Target, a DUF1476 domain-containing protein from Pseudomonadota: MGRLFEDRERAEELLFARSEEARFLAHCNALRKLAAYAGERRGLDMQATETYAETLISLSVEGHRDAELLEQVRADIAARNDTIDASEMTAVFGRCLASAAEEMRATR

Starting design, a 71-residue minibinder: MKKEIEEEFKKVVFEQIEEIENMTDKKEAKEAAKALIKFILEYAKENGLSSRFAYLLIFYIKIAYKRVLNQ

This is the structural model for those sequences.
Amino acid sequence: MGRLFEDRERAEELLFARSEEARFLAHCNALRKLAAYAGERRGLDMQATETYAETLISLSVEGHRDAELLEQVRADIAARNDTIDASEMTAVFGRCLASAAEEMRATR
Amino acid sequence: MKKEIEEEFKKVVFEQIEEIENMTDKKEAKEAAKALIKFILEYAKENGLSSRFAYLLIFYIKIAYKRVLNQ
Repeated sequence: MGRLFEDRERAEELLFARSEEARFLAHCNALRKLAAYAGERRGLDMQATETYAETLISLSVEGHRDAELLEQVRADIAARNDTIDASEMTAVFGRCLASAAEEMRATR
Repeated sequence: MKKEIEEEFKKVVFEQIEEIENMTDKKEAKEAAKALIKFILEYAKENGLSSRFAYLLIFYIKIAYKRVLNQ
């Protein structure tokens, strides 16, 4: 195996051993996408949407679970007289996770 | 040049992470972590640094904060 393949293999092994790190990076990107979805439903401008994403990321770091974050997002959307049920919220977040994972593959 | 900016910023951030990790007051550590997360995201945006780089630094904040919580 050549030097290029060995360097790539070593890097990939370190990434697999650091799977918690990779999951966190994708999770943050998914939360940013979730904030964008909620921002559009709530009529937030770009800056307010970015601030909302920061808030979701900070709550995640503080130890709040995804279910708690989704309930907060549902409540915030409902405050704008725009209803989304729990199963739809979960489906939206599932799409955010999938999109975030695809973007991380493309080295975003 | 961009790598030099990233290395210098990373150094500053890890100094702050060590301060957080050494805190005994959980409320103080929480506020410091929140402030550092905001600072990282804003700095990366202003300097054109990638989201991946910013989230990586935030991951280490999470680790440090969790250690304070488990003390």

The site is a helical surface where the target's Phe24, Leu25, Cys28, Ile57 and Val61 form a nonpolar patch. Its polar residues include Asn29, Arg32, Ser58 and five glutamates: Glu20, Glu21, Glu50, Glu54 and Glu62. The binder's helix 2 lies along the target from Glu50 to Glu62, while helix 3 mainly covers the stretch from Glu20 to Asn29.

All complexes here are computed models, and the binding outcomes are predictions drawn from them, not measurements. Each trial mutates the current lead, the best binder so far, and is compared with it.

## Trial 1: I63K

With I63K in helix 3, the starting design is predicted to bind worse. Ile63 has no consistent target contact, and the lysine only grazes the target's Glu20, forming no salt bridge. The binder's Tyr60 even gains a hydrogen bond to target Glu21, so the contacts do not explain the loss.

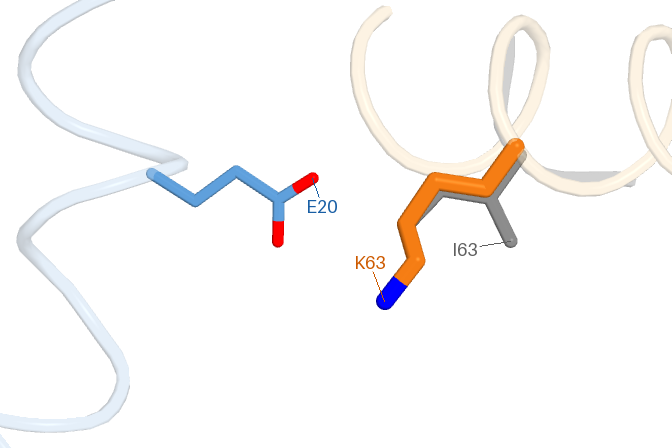
I63K beside target Glu20, with the old side chain in gray, the new one in orange and the target residue in blue. Here and below, any dashes link polar atoms that lie close in one sampled model; a bond that most other predictions lack is treated as absent in the text.

## Trial 2: F59A

F59A, in helix 3, has a strongly negative predicted effect. The binder's Phe59 rests against the target's Glu20, Glu21 and Phe24, whereas the alanine variant cannot be reliably placed on the target. A methyl group probably leaves too much of that surface uncovered.

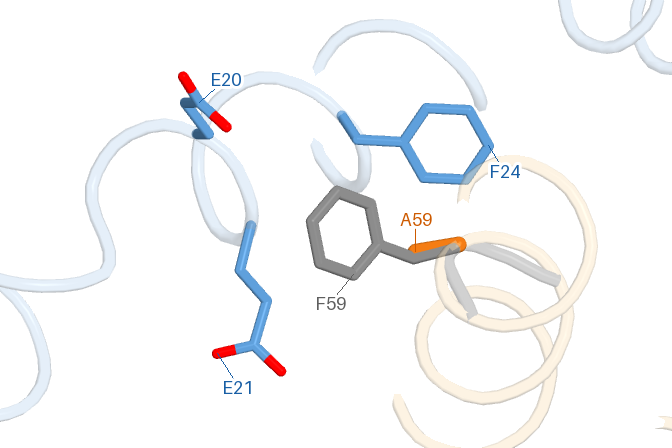
F59A overlaid on the earlier design's pose, with target Glu20, Glu21 and Phe24.

## Trial 3: Y60F and Y65K

Combining Y60F and Y65K in helix 3 greatly reduces predicted binding. Binder position 60 loses its faint contact with target Glu21. Position 65 trades packing against target Glu62 for a hydrogen bond to the backbone of target Val61. Despite some new packing elsewhere, the binder's Lys45 also loses its salt bridge to target Glu50. Either mutation could be responsible.

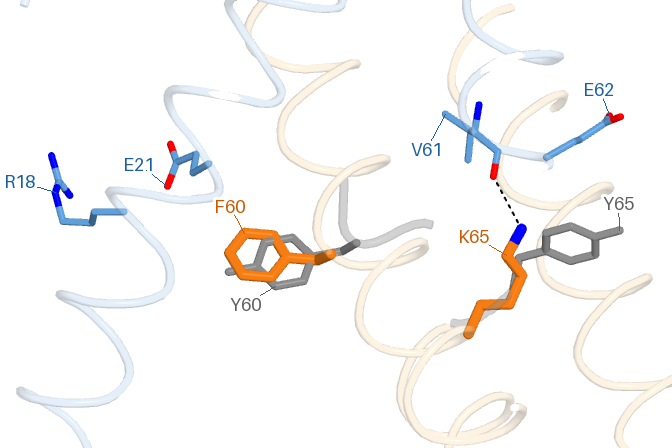
Y60F and Y65K with target Arg18, Glu21, Val61 and Glu62.

## Trial 4: R52K

R52K in helix 3 leaves predicted binding essentially unchanged, and the current lead keeps its arginine. Both side chains lie against the target's Leu25, which suggests that this contact does not need the guanidinium group.

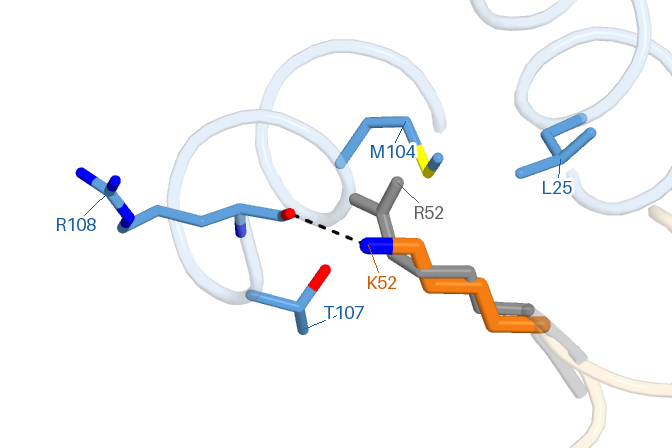
R52K with target Leu25, Met104, Thr107 and Arg108.

## Trial 5: F59M

The helix 3 variant F59M is predicted to bind much worse. Methionine still meets the target's Glu21 and Phe24, but it loses Glu20 and the binder shifts position. Together with the alanine result, this suggests that the site needs the broad, rigid ring of Phe59, and that nonpolar character alone is insufficient.

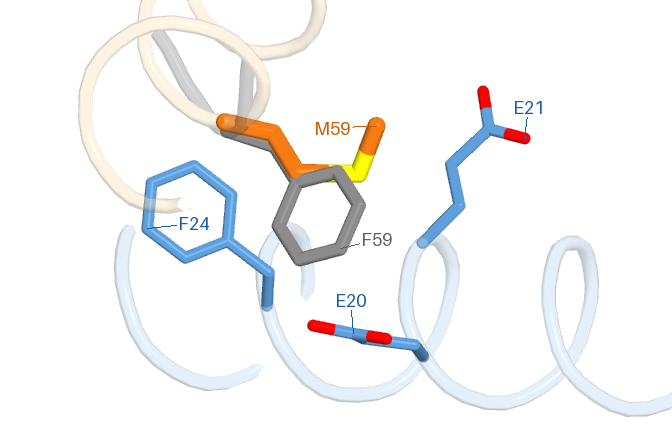
F59M with target Glu20, Glu21 and Phe24.

## Trial 6: R52H

R52H has a roughly neutral predicted effect and is not kept. Histidine takes over helix 3's contact with target Leu25, and the binder's Lys34 gains packing against target Glu62. Histidine is mostly uncharged at neutral pH, so position 52 appears not to need a positive charge.

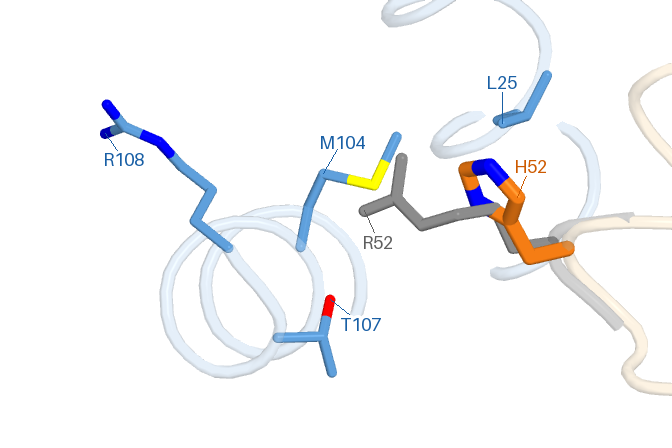
R52H with target Leu25, Met104, Thr107 and Arg108.

## Trial 7: I37L and S51N

With I37L in helix 2 and S51N in helix 3, predicted binding is improved, and this variant becomes the current lead. Leucine covers the target's Ser58 and Val61 as isoleucine does, though its different branching may fit them better. Asparagine brushes target Arg32, where serine has no lasting contact.

Elsewhere, the binder's Glu42 is no longer near the like-charged target Glu54. Binder Lys34 meets target Glu62, binder Tyr60 hydrogen-bonds to target Glu21, and binder Tyr55 leaves target Asn29. The gain cannot be assigned to either mutation alone.

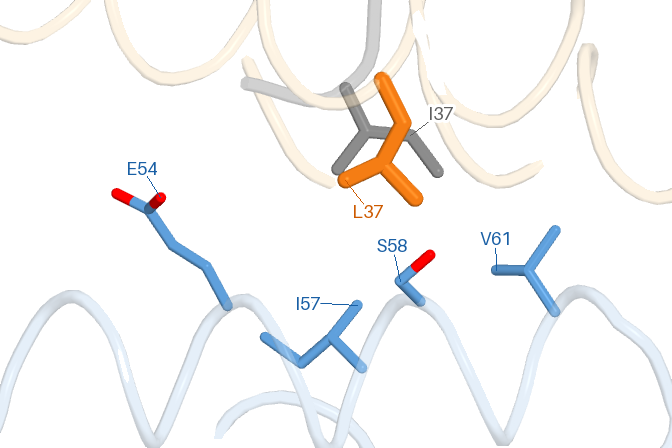
I37L with target Glu54, Ile57, Ser58 and Val61.

## Trial 8: L37D and Y55H

With L37D in helix 2 and Y55H in helix 3, predicted binding is sharply reduced. In the current lead, Leu37 covers target Ser58 and Val61, and Tyr55 covers target Leu25, Cys28 and Ile57. The variant has no dependable bound arrangement. Burying a carboxylate against valine is a plausible cost, but the smaller ring at binder position 55 may contribute too.

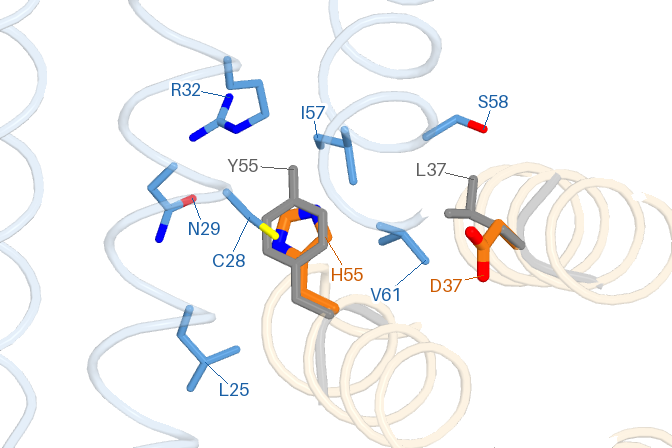
L37D and Y55H overlaid on the earlier design's pose, with target Leu25, Cys28, Asn29, Arg32, Ile57, Ser58 and Val61.

## Trial 9: Y55E and K62F

The helix 3 pair Y55E and K62F is predicted to bind worse. Glutamate keeps the contact with target Cys28 and forms a salt bridge with Arg32, giving up Leu25 and Ile57. Phenylalanine touches target Val61 as well as the lysine's partner, Phe24.

The binder's Lys30 loses its salt bridge to target Glu62, and its Lys45 switches from target Glu50 to Glu54. These disturbances may outweigh the new contacts, although the two mutations' effects cannot be separated.

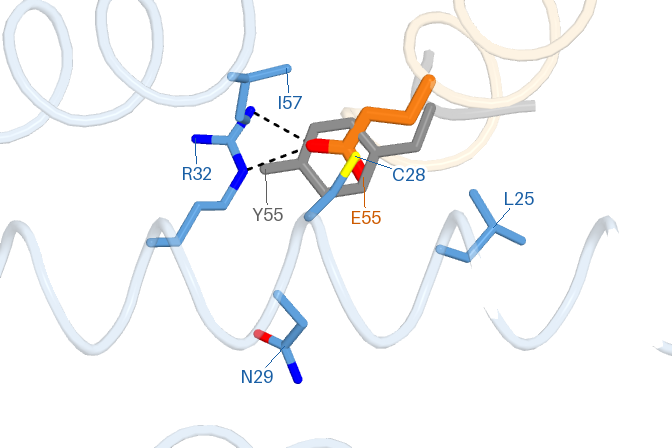
Y55E with target Leu25, Cys28, Asn29, Arg32 and Ile57.

## Trial 10: K45E

The predicted effect of K45E, in helix 2, is negative. A salt bridge with the target's Glu50 gives way to two neighboring negative charges, and the binder's Glu42 again comes close to target Glu54. Repulsion along this acidic stretch is the likely cause, despite some added packing elsewhere.

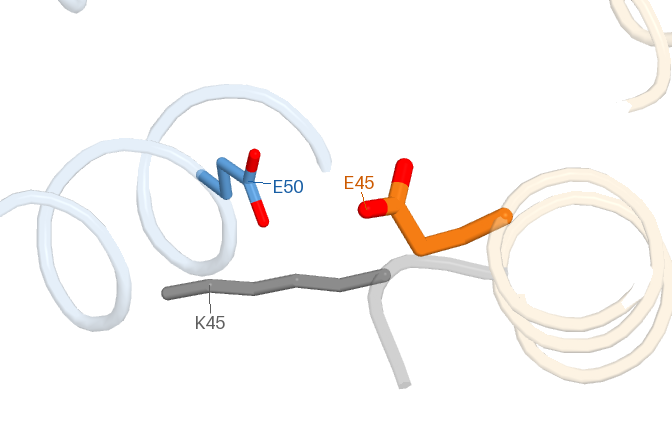
K45E with target Glu50.

## Trial 11: I58V

I58V in helix 3 reduces predicted binding. Valine still touches the target's Phe24, though with one carbon fewer it may fill the space less well. The binder's Lys30 also loses both its packing and its salt bridge with target Glu62, so the cost may be partly indirect.

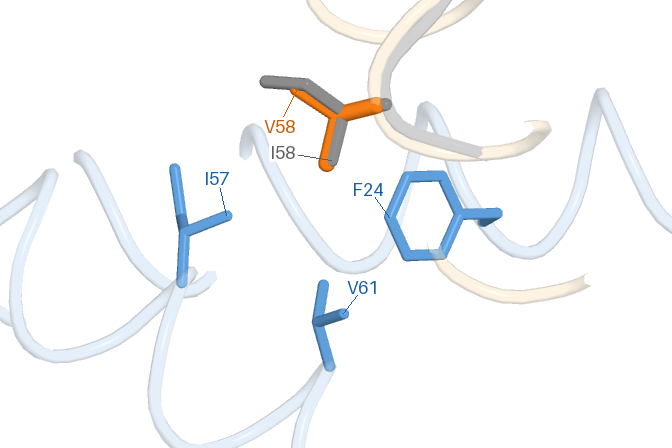
I58V with target Phe24, Ile57 and Val61.

## Trial 12: Y55D

The helix 3 variant Y55D is predicted to bind better and becomes the current lead. Aspartate gives up the tyrosine's contacts with target Leu25 and Ile57, stays against Cys28 and forms a salt bridge with Arg32. The binder's Asn51 also settles against that arginine.

The charge pair seems to be worth more than the lost ring. Glutamate makes the same bridge in trial 9, where its extra length or the accompanying K62F may account for the opposite outcome.

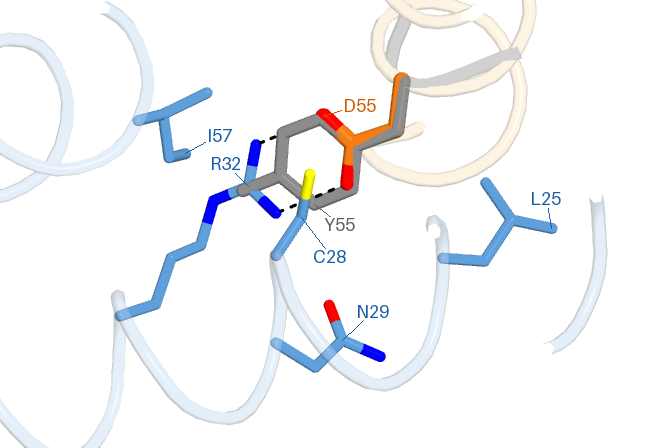
Y55D with target Leu25, Cys28, Asn29, Arg32 and Ile57.

## Trial 13: R52M

Predicted binding is about the same with R52M, so the current lead stands. Arginine's packing against target Leu25 is replaced by glancing contacts with target Leu25, Met104 and Thr107. As with lysine and histidine, the identity of this helix 3 side chain seems to matter little.

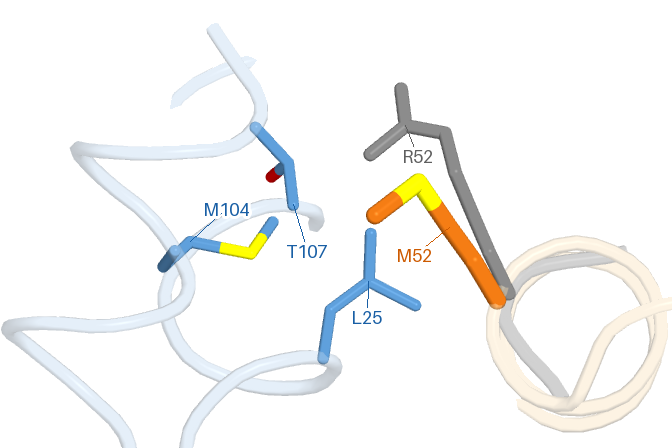
R52M with target Leu25, Met104 and Thr107.

## Trial 14: L56K and I58V

Together, L56K and I58V in helix 3 leave predicted binding about level, and neither is carried forward. Lysine keeps the leucine's contact with target Glu21 and adds Leu25, while valine stays on target Phe24. The binder's Asp55 also reaches target Leu25, and its Tyr60 loses the hydrogen bond to target Glu21.

L56K may offset the cost of I58V seen in trial 11. However, the current lead has since acquired Y55D, which could also make valine easier to tolerate.

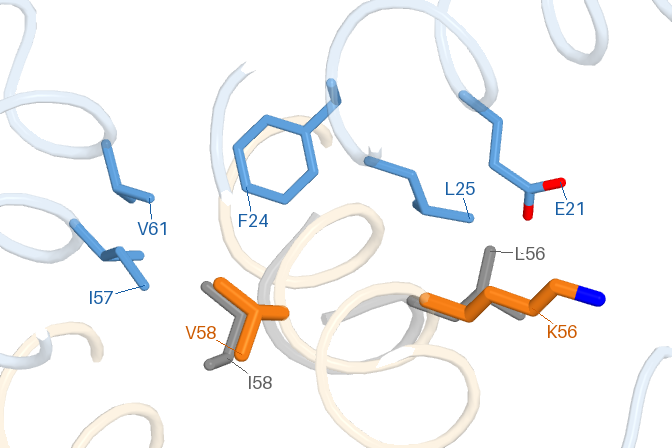
L56K and I58V with target Glu21, Phe24, Leu25, Ile57 and Val61.

## Trial 15: L37R and K62I

L37R in helix 2, paired with K62I in helix 3, has a large negative predicted effect. Isoleucine preserves the lysine's contacts with target Phe24 and Val61. Arginine stays on target Ser58 and Val61, adding a hydrogen bond to Ser58 and a salt bridge to Glu62, but misses Ile57, which leucine reaches in the current lead.

The binder's Lys30 and Lys34 both lose hold of target Glu62, so arginine may merely displace existing partners while bringing charge onto a nonpolar patch. K62I could also share the blame.

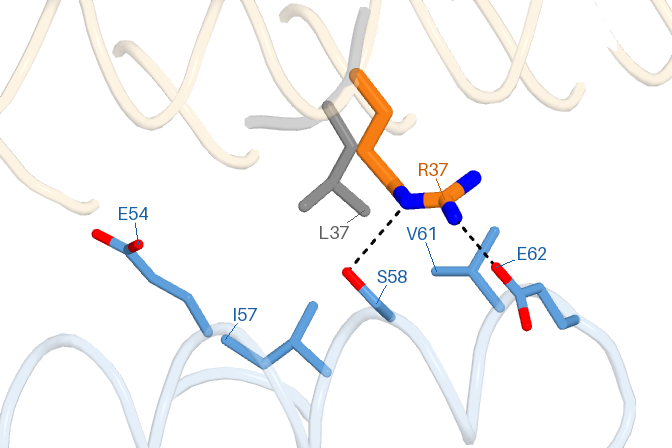
L37R with target Glu54, Ile57, Ser58, Val61 and Glu62.

## Trial 16: K62H

With K62H in helix 3, the design is predicted to bind worse. Lysine spans the target's Phe24 and Val61, while histidine reaches only Phe24. Binder Lys66 gains a salt bridge to target Glu20, but binder Arg52 leaves target Leu25 and binder Tyr60 loses its hydrogen bond to target Glu21.

Phenylalanine and isoleucine at binder position 62 reach both of lysine's partners, yet appear only in double mutants with reduced predicted binding. Lysine's charge or flexibility may therefore matter along with its reach.

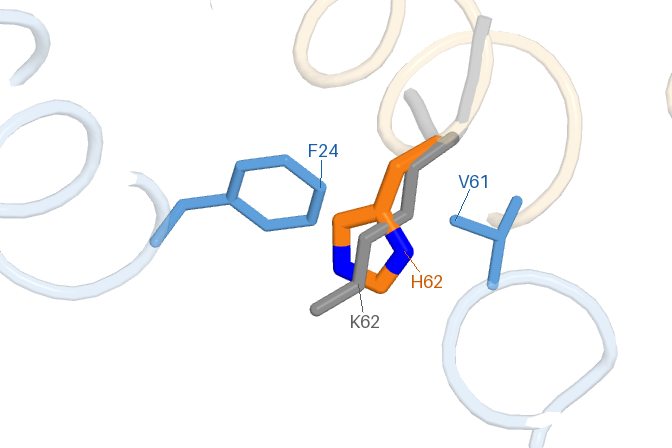
K62H with target Phe24 and Val61.

## The final design

The best design carries I37L, S51N and Y55D. It is predicted to bind better than the starting design, and its interface is modeled with confidence.

Final sequence: MKKEIEEEFKKVVFEQIEEIENMTDKKEAKEAAKALLKFILEYAKENGLSNRFADLLIFYIKIAYKRVLNQ

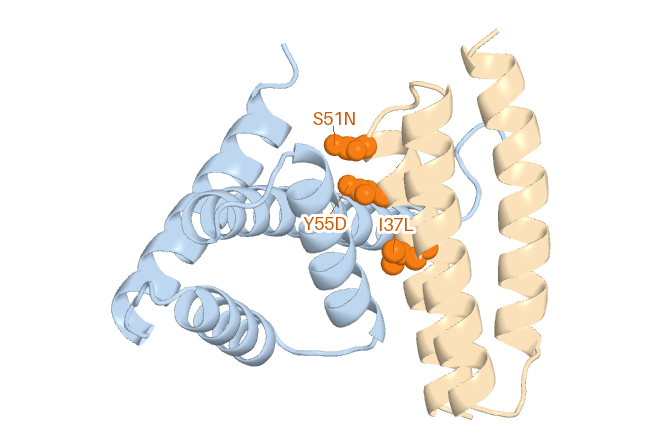
The whole final complex, with the target in pale blue, the binder in pale orange and the side chains changed by I37L, S51N and Y55D as orange spheres.

## What this target wants

The predictions favor a nonpolar center flanked by complementary charges. The clearest requirement is the binder's Phe59, whose ring covers target Glu20, Glu21 and Phe24. Isoleucine is the safer choice at binder position 58, also against target Phe24. Leucine at binder position 37 suits target Ile57, Ser58 and Val61, though its benefit is seen only alongside S51N.

Around that center, the models favor a short acidic side chain at binder position 55 to pair with target Arg32. They also favor keeping the binder's Lys45 opposite target Glu50 and its Lys62 across target Phe24 and Val61. The salt bridge from binder Lys30 to target Glu62 looks worth preserving, on indirect evidence. Binder position 52 accepts arginine, lysine, histidine or methionine.

The predictions argue against removing the ring at binder position 59, placing an acid at 45 or using histidine at 62. Less certainly, because the mutations come in pairs, they also disfavor a charge of either sign at 37 and replacing the binder's Tyr60 and Tyr65 together.